Designing a nanobody against universal stress protein F

The surface considered here, on universal stress protein F from Shimia, is a largely helical patch bordered by loops and a little β-strand. It mixes aromatic and aliphatic side chains with polar and acidic ones. The binder is a 121-residue nanobody.

Target sequence: MYQHILVPVSFDEDHHTTAALVVAGQLATQGVRVTLLHVMQQVPKYAVNYIPAGFQDEARRAIEVSLETLGAELPHANGVVIEGPVGKSILKWAEANDVDCIVVASHRPSVQDYILGSTATHVARHARCAVHLVR

Starting nanobody: QVQLVESGGGLVQAGGSLRLSCAASGYTISSKWNGWFRQAPGKEREGVAAMLPSIDAPLYADSVKGRFTISRDKGKNTVYLQMDSLKPEDTATYYCAASKRFLFNIEDFQWGQGTQVTVSS

Predicted complex (target, then binder):
């Protein structure tokens, strides 16, 4: 059915990442590509003095290793790290790489944890491919 | 409700070691970005070491790499900073920090009150 499934991974909550990977594994039939994607935001100018040189590069490497580990449980999976605004970067990457399904965990806001609108909402509203929202 | 409490600071001679602890309450440390920052008198606060949420991979500033080790104990909900081969330039107030977001958004950081580390020559 699908040929290239994209799974955005945020590392904020392990339960949502696990659920999305399970769904992606169920959707991935023989020969289907699965890409685990993490989007790093750039360090804002006001934070440069707080963030030592080299932190961003080391974070990228650590995230790449983590995506490789997560993807090891899926056939034909690979990890990708990019930089930019989260929702827009997910959509741009998906279009550029012929992604035909995005499997994304949705945050259910709680009184204590609600800070920003969810990446899942942005992806669902603006994607030009199938979106599988995992609760 | 979220609290971060640092301890373990003190006075030490150059070449010595200290272990800082940051006891967390009101959240689970592995679900958040955890870090240590320091501020010397007359200087801006700077990042020293960090751990990403759900990843046991540490990050270090170049000035402390090889001498400092960040770790965490999920059972005690505590983040540690082991500081070895201390130098006078490591003298500062050390702050534990946590953020709900992966990225370095300082406005979202929750801070401890700080613990003083003084390294004499």
């Amino acid at each position: 059915m699908y040929q290239h499934i994209l799974v955005p991974v945020s590392f904020d909550e392990d339960h949502h990442t696990t659920a999305a990977l399970v769904v992606a594994g169920q959707l991935a039939t023989q020969g289907v590509r699965v890409t685990l994607l993490h989007v790093m935001q750039q360090v804002p100018k006001y934070a440069v003095n707080y963030i030592p040189a080299g932190f961003q590069d080391e974070a990228r490497r650590a995230i790449e290793v983590s995506l490789e580990t997560l993807g090891a449980e899926l056939p034909h999976a690979n990890g990708v790290v990019i930089e930019g605004p989260v929702g827009k970067s997910i959509l741009k990457w998906a279009e550029a790489n012929d992604v035909d399904c995005i499997v994304v965990a949705s945050h259910r806001p709680s009184v204590q944890d609600y800070i920003l609108g969810s990446t899942a909402t942005h992806v669902a509203r603006h994607a030009r491919c199938a979106v599988h929202l995992v609760r | 409700q979220v609290q971060l409490v640092e301890s373990g600071g003190g006075l030490v001679q150059a070449g010595g070691s200290l272990r800082l602890s940051c006891a967390a309450s009101g959240y689970t440390i592995s679900s958040k970005w955890n870090g240590w920052f320091r501020q010397a008198p007359g200087k801006e606060r700077e990042g020293v070491a960090a751990m990403l949420p759900s990843i046991d991979a540490p990050l270090y500033a170049d000035s402390v790499k090889g001498r400092f080790t960040i770790s965490r104990d999920k059972g005690k909900n505590t983040v540690y900073l082991q500081m070895d081969s201390l130098k006078p330039e490591d003298t500062a107030t050390y702050y534990c920090a946590a953020s709900k977001r992966f990225l370095f958004n300082i406005e979202d950081f929750q801070w401890g009150q700080g613990t003083q580390v003084t390294v004499s020559s």

Nothing has been tested at the bench: the structures and all effects on binding come from computation. Residues are numbered sequentially along each chain, without an antibody numbering scheme. Substitutions always refer to the nanobody, and target residues are identified as such. Each step modifies the current lead, the best design so far, and is compared with it. The first lead is the starting nanobody, which has no reliably modelled position on the target.

Step 1. I55V/I106V is predicted to be neutral. Each substitution removes one carbon from a branched hydrophobic side chain, in CDR2 and CDR3 respectively. The nanobody's placement is uncertain both before and after, so no contacts can be assigned, and the starting design remains the lead.

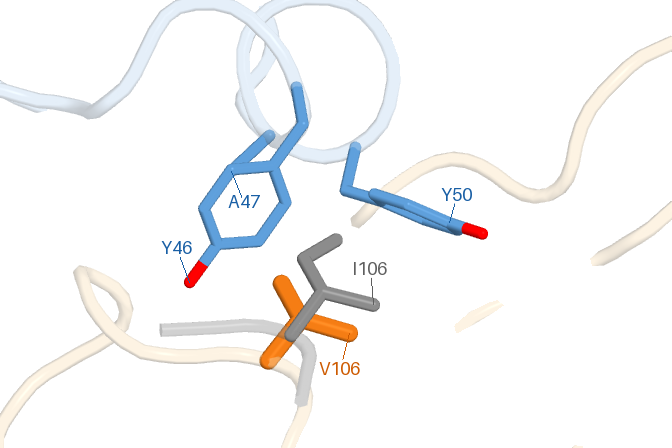
I106V near target Tyr46, Ala47 and Tyr50, with the old side chain in gray, the new one in orange and target residues in blue. Dashes in these pictures mark polar contacts in a single prediction; the text follows the consensus of the predictions, so the two can differ.

Step 2. For P58T/I106V, no appreciable change in binding is predicted. Threonine frees the CDR2 backbone from the proline ring and adds a hydroxyl, but a dependable binding mode still does not emerge. Neither substitution is kept.

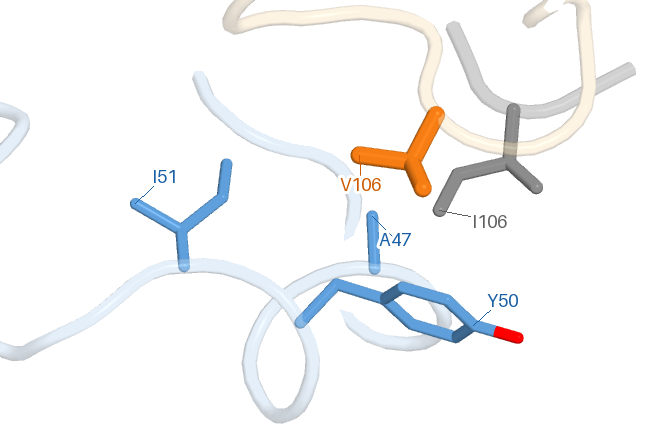
I106V with target Ala47, Tyr50 and Ile51.

Step 3. A57Y/F104L is predicted to strengthen binding. A defined interface now appears. In CDR2, Tyr57 hydrogen-bonds to target Glu58 and lies against that residue and target Ala62, making use of both its hydroxyl and its ring. In CDR3, Leu104 meets the hydrophobic target residues Val43 and Ile51. Either substitution could be responsible, and both pass into the new lead.

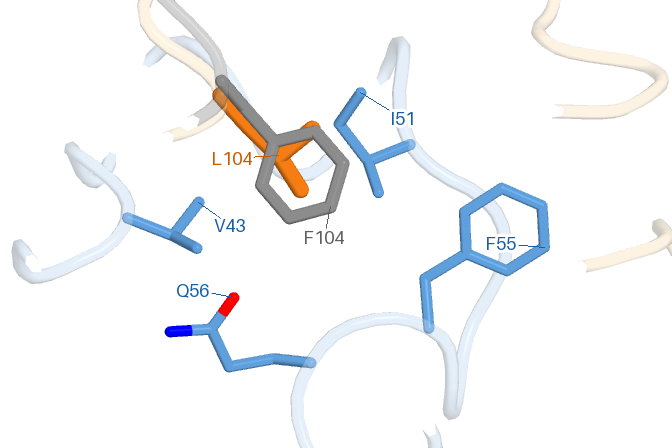
F104L among target Val43, Ile51, Phe55 and Gln56.

Step 4. The P53V/P58N/I106V variant is expected to be a much stronger binder. Val106 retains isoleucine's contact with target Tyr50 and adds target Ala47. The CDR2 positions contribute little directly: Val53 loses proline's faint contact with target Phe11, and Asn58, like its predecessor, only grazes target Glu58. Elsewhere, Lys32 and the Phe102 backbone engage target Asp12, while Ile55 reaches target Ala62. Removing two prolines may let CDR2 settle better, although the three effects cannot be separated. This becomes the current lead.

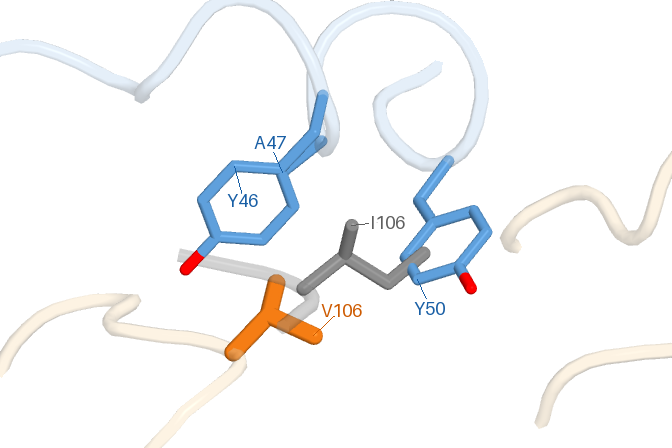
I106V beside target Tyr46, Ala47 and Tyr50.

Step 5. K32R/L59I is predicted to be strongly deleterious. In the lead, Lys32 of CDR1 rests against target Asp12, and Leu59 of CDR2 covers target Phe55, Glu58 and Ala59. The variant can no longer be placed reliably. Both substitutions look conservative, but arginine has a broader tip and isoleucine branches nearer the backbone, so shape may matter at one or both sites. The lead is unchanged.

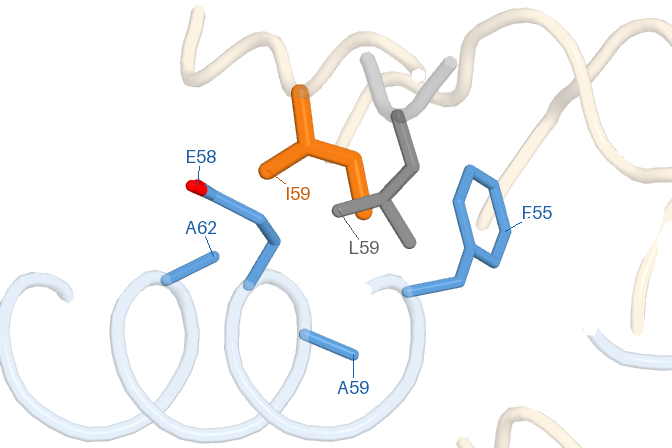
L59I with target Phe55, Glu58, Ala59 and Ala62.

Step 6. With A50V/L52Y/V106T, the predicted effect is strongly negative. The nanobody adopts a different binding mode. Val50 extends alanine's marginal contact with target Phe55 to target Ile51 and Pro52. Tyr52 leaves leucine's partner, target Ala59, to touch target Met40 and Ile63 and hydrogen-bond to target His38 and the Gln41 backbone. The more polar Thr106 gives up target Ala47 and Tyr50. The new contacts evidently do not compensate for the arrangement they replace, and the variant is discarded.

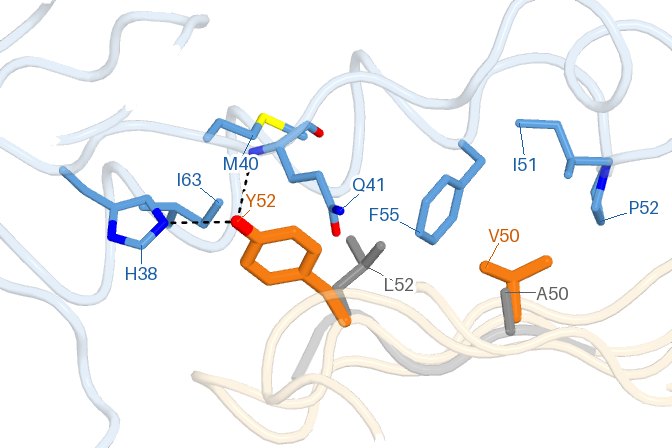
L52Y and A50V, with the old binder laid onto the new pose, among target His38, Met40, Gln41, Ile51, Pro52, Phe55 and Ile63.

Step 7. Y57R/F102S/V106F is predicted to destabilize the complex greatly. Arg57 keeps target Ala62 but, despite its positive charge, loses tyrosine's hold on target Glu58. Ser102 hydrogen-bonds to the target Phe11 backbone, yet no longer reaches target His38 and Ile63. Phe106 trades target Tyr50 for Val43, Pro44 and Ile51, while Glu107 releases target Tyr46 and Leu52 releases target Ala59. Losses across both loops plausibly outweigh the gains, and the lead stands.

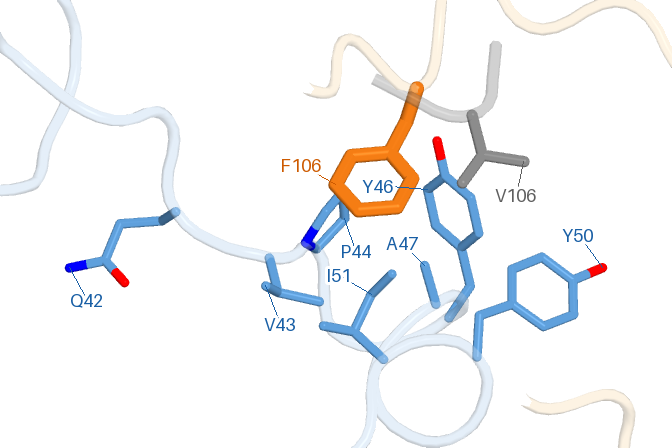
V106F near target Val43, Pro44, Tyr46, Ala47, Tyr50 and Ile51.

Step 8. F102L/L103Y is expected to give a weaker binder. Leu102 still touches target Phe11 and Ile63, but loses target His38 and the backbone hydrogen bond to target Asp12. Tyr103 preserves the contact with target Met40 and adds a hydrogen bond to the target Gln41 backbone. Farther away, the salt bridge from Lys65 to target Glu58 disappears. Leucine may fill the site less well than a flat ring, though this pair cannot prove it. Neither is adopted.

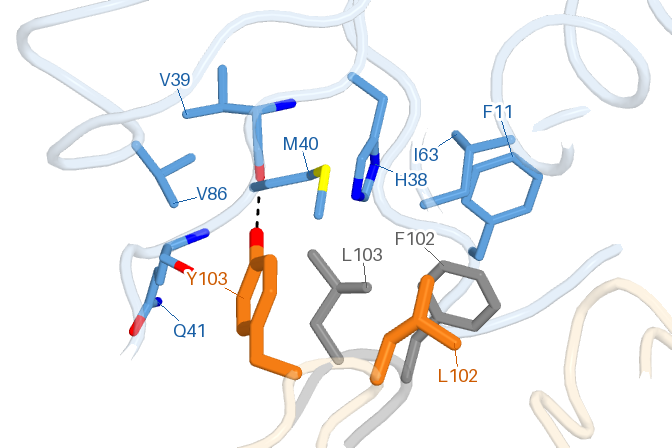
F102L and L103Y with target Phe11, His38, Met40, Gln41 and Ile63.

Step 9. S54L/V106W is predicted to weaken binding. Leu54 stays against target Phe11 but lacks the hydroxyl with which serine bonded to its backbone. Trp106 adds target Pro44 and Ile51 to valine's partners, while Leu104 loses target Ile51 and Glu107 loses target Tyr46. The same Tyr46 interaction vanished in step 7, suggesting that a large ring at 106 displaces its neighbor. The current lead is retained.

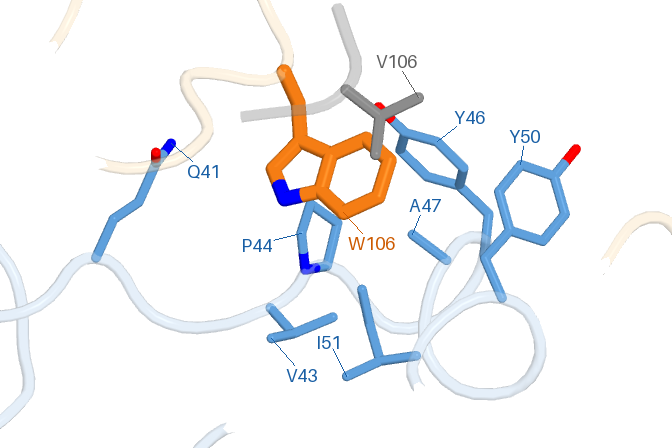
V106W among target Pro44, Tyr46, Ala47, Tyr50 and Ile51.

Step 10. The predicted effect of L103T/E107D is positive. Thr103 exchanges a hydrophobic contact with target Met40 for a hydrogen bond to target Gln41. Asp107 maintains glutamate's hydrogen bond and contact with target Tyr46 using a shorter, less flexible side chain. Asn105 gains target Pro44, although Leu104 slips off target Ile51 and Val106 off target Tyr50. Compact polar residues appear to suit these two CDR3 positions, and the pair is carried forward.

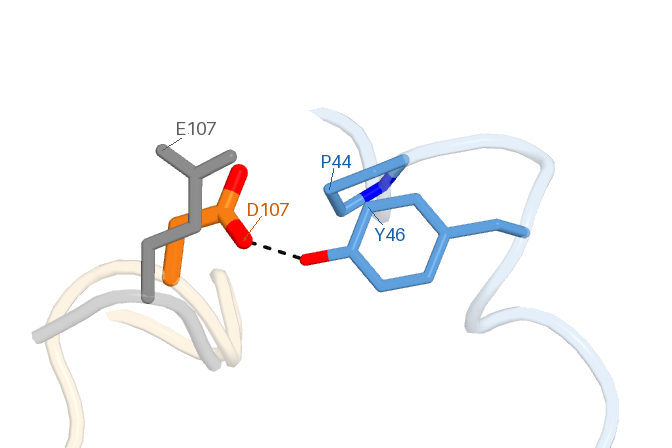
E107D beside target Pro44 and Tyr46.

Step 11. L104G/N105S is predicted to weaken binding substantially. Glycine removes the side chain that lay against target Gln56. Ser105 only brushes target Gln41, whereas asparagine rested on target Pro44. Val106 and Asp107 also lose their close fit against target Tyr46. Trimming adjacent residues probably leaves CDR3 looser and less complementary, and the variant is set aside.

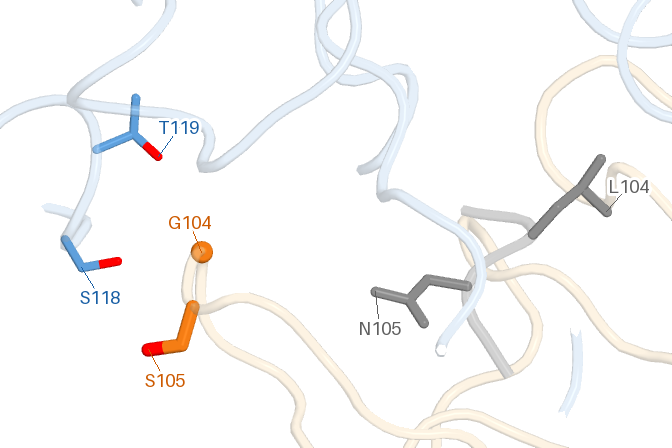
L104G and N105S, with the old binder laid onto the new pose and target Ser118 and Thr119 drawn.

Step 12. L104T/D107W is predicted to be deleterious. The nanobody shifts, and Thr104 leaves target Gln56 to bond through its backbone to target Gln41. Trp107 abandons target Tyr46, bonds to the backbone of target Gln41 and Gln42, and spreads over target Val43, Pro44, Ile51 and Gln56. Meanwhile, Lys32 and Phe102 lose target Asp12, and Phe102 also loses target Phe11. The enlarged contact seems to come at the expense of this other anchor, and the lead stays as it is.

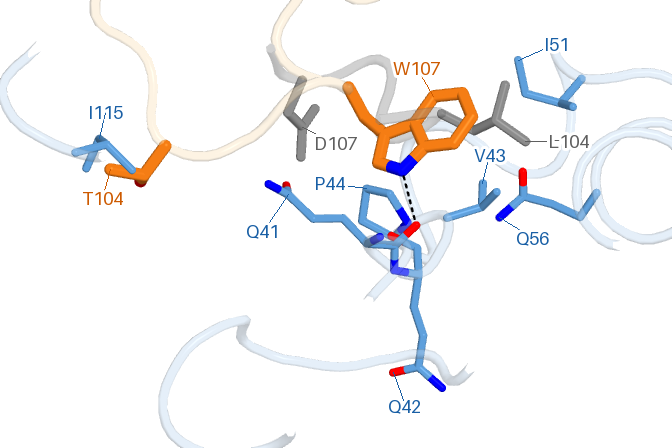
D107W and L104T, with the old binder laid onto the new pose, near target Gln41, Gln42, Val43, Pro44, Ile51 and Gln56.

Step 13. The A50L/N58R variant is expected to be a much weaker binder. Leu50 makes fuller contact with target Phe55 than alanine does, while Arg58 finds no lasting partner, even though asparagine grazed the acidic target Glu58. Trp33 and Leu104 gain target Ala59, but Leu52 loses it, and Ser54 detaches from target Phe11. The substitutions may unseat CDR2, and neither is kept.

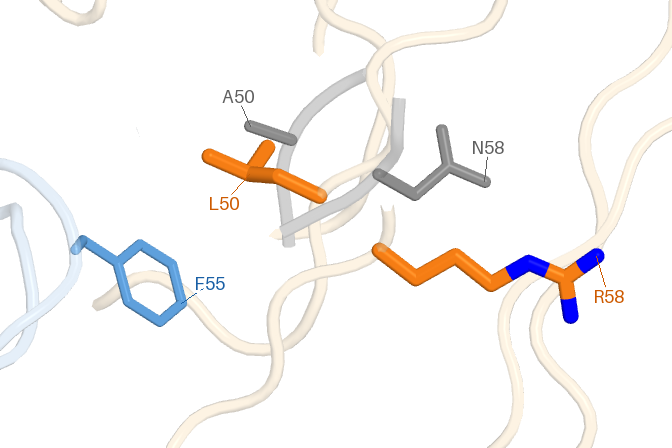
A50L and N58R, with target Phe55.

Step 14. For L59R/F102L, the predicted effect is severely negative. Leu59 had lain against target Phe55 and Glu58, and Phe102 against target Phe11, His38 and Ile63. With both replaced, the binding mode becomes uncertain. F102L left a defined interface in step 8, which casts suspicion on placing a charge next to target Phe55, although the lead and the accompanying substitution differed there. The variant is dropped.

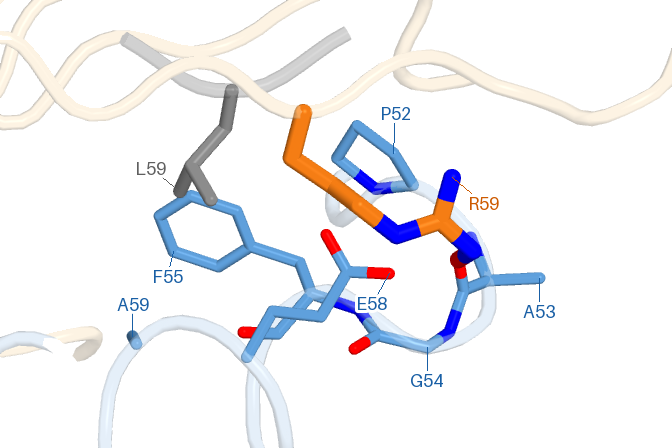
L59R near target Pro52, Phe55, Glu58 and Ala59.

Step 15. L52F/N58T is predicted to destabilize the complex markedly. Phe52 touches target Ala59 just as leucine does, and Thr58 loses only a glancing contact with target Glu58. These small differences do not explain so large an effect. The current lead is unchanged.

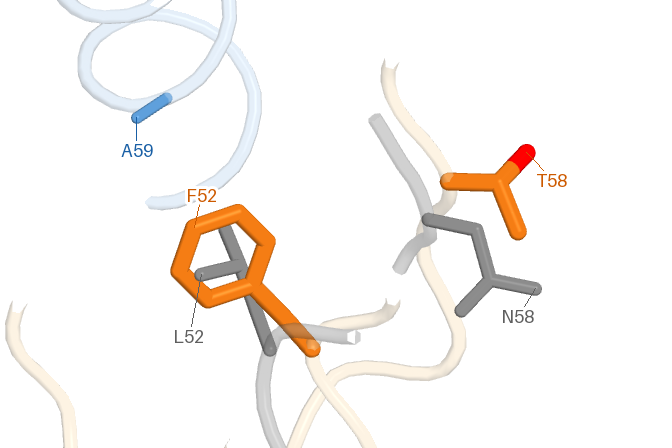
L52F and N58T, with target Ala59.

Step 16. A50S/R101D is predicted to be highly deleterious. Ser50 presses a polar side chain against target Phe55. Asp101 reverses the charge of an arginine that lightly touched target Asp12, and that contact disappears. Lys32 forms a salt bridge to target Asp12 and bonds to the target Ser10 backbone, but the Phe102 backbone loses its bond to Asp12. Repulsion between the two aspartates is one plausible cause, and the pair is rejected.

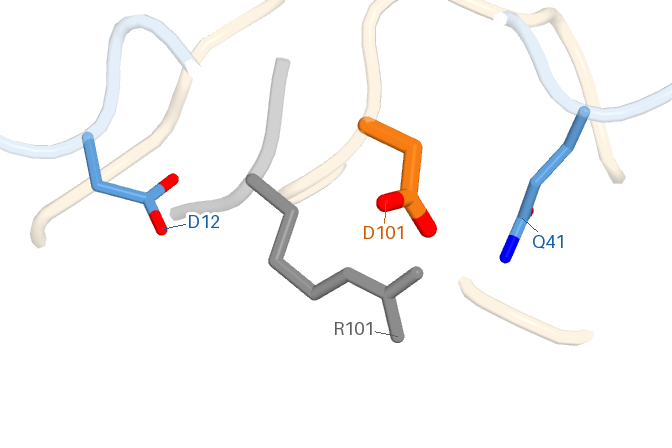
R101D with target Asp12 and Gln41.

Step 17. L52Y/L59F is expected to produce a far weaker binder. Tyr52 still meets target Ala59, and Phe59 still meets target Phe55 and Glu58, so the contacts offer no explanation. Together with steps 6 and 15, the result suggests that an aromatic ring fits poorly at position 52, though it is never tested alone. Both leucines stay.

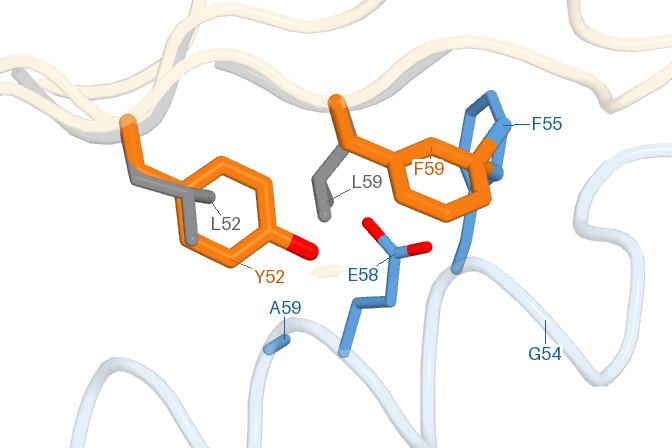
L59F and L52Y near target Phe55, Glu58 and Ala59.

Step 18. W33V/S54P is predicted to stabilize the complex. Neither tryptophan nor valine at CDR1 position 33 makes persistent contact with the target. Pro54 remains against target Phe11 while giving up serine's hydrogen bond, and Val106 loses target Tyr46 and Ala47. The contacts therefore do not account for the gain. Proline may hold CDR2 in a useful shape, which leucine in step 9 could not do, or removing the bulky tryptophan may help. Both substitutions are kept.

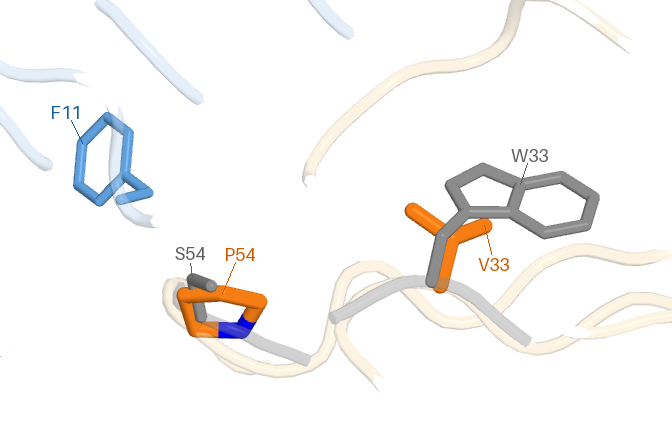
S54P and W33V, with target Phe11.

The design from step 18 is the best overall. It carries W33V/P53V/S54P/A57Y/P58N/L103T/F104L/I106V/E107D, has a confidently modelled interface, and is expected to be a much stronger binder than the starting nanobody.

Final nanobody: QVQLVESGGGLVQAGGSLRLSCAASGYTISSKVNGWFRQAPGKEREGVAAMLVPIDYNLYADSVKGRFTISRDKGKNTVYLQMDSLKPEDTATYYCAASKRFTLNVDDFQWGQGTQVTVSS

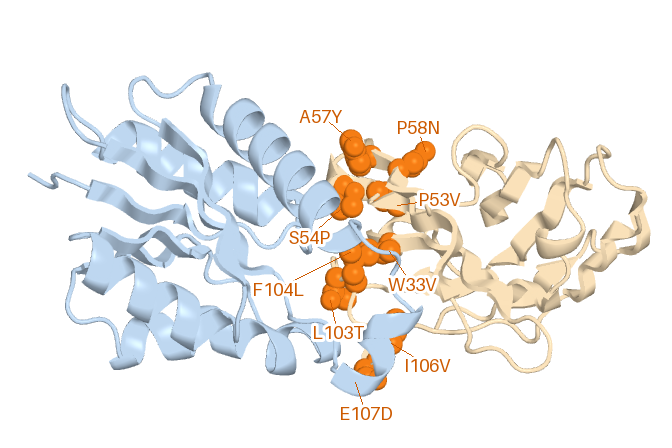
The whole final complex, with the target in pale blue, the binder in pale orange and side chains that differ from the start as orange spheres.

The predictions favor a binder that holds several neighboring parts of this surface at once. Around target Phe11, they favor hydrophobic cover from Pro54, Ile55 and the ring of Phe102, which also reaches target His38 and Ile63. Target Asp12 is met by basic side chains, with Lys32 alongside it and Arg101 forming a salt bridge, and by a hydrogen bond from the Phe102 backbone.

Along the target helix from Phe55 to Ser66, the preference is for aliphatic residues at nanobody positions 52, 55 and 59, with Tyr57 supplying a ring and a hydrogen bond to target Glu58. Short polar side chains suit target Gln41 and Tyr46, which bond to Thr103 and Asp107, while Asn105 rests on target Pro44. Target Tyr50 is enclosed by Val106 and the framework residues Phe37 and Arg45, and its backbone bonds to that of nanobody Gly47.

Because substitutions are always tested in groups, the cautions are inferences. The predictions disfavor enlarging nanobody Ala50, replacing Leu59 or Phe102, putting aromatic rings at 52, 106 or 107, making 101 acidic, and trimming 104 and 105 together. Above all, they disfavor gaining contacts at one position at the cost of those that anchor the rest of the interface.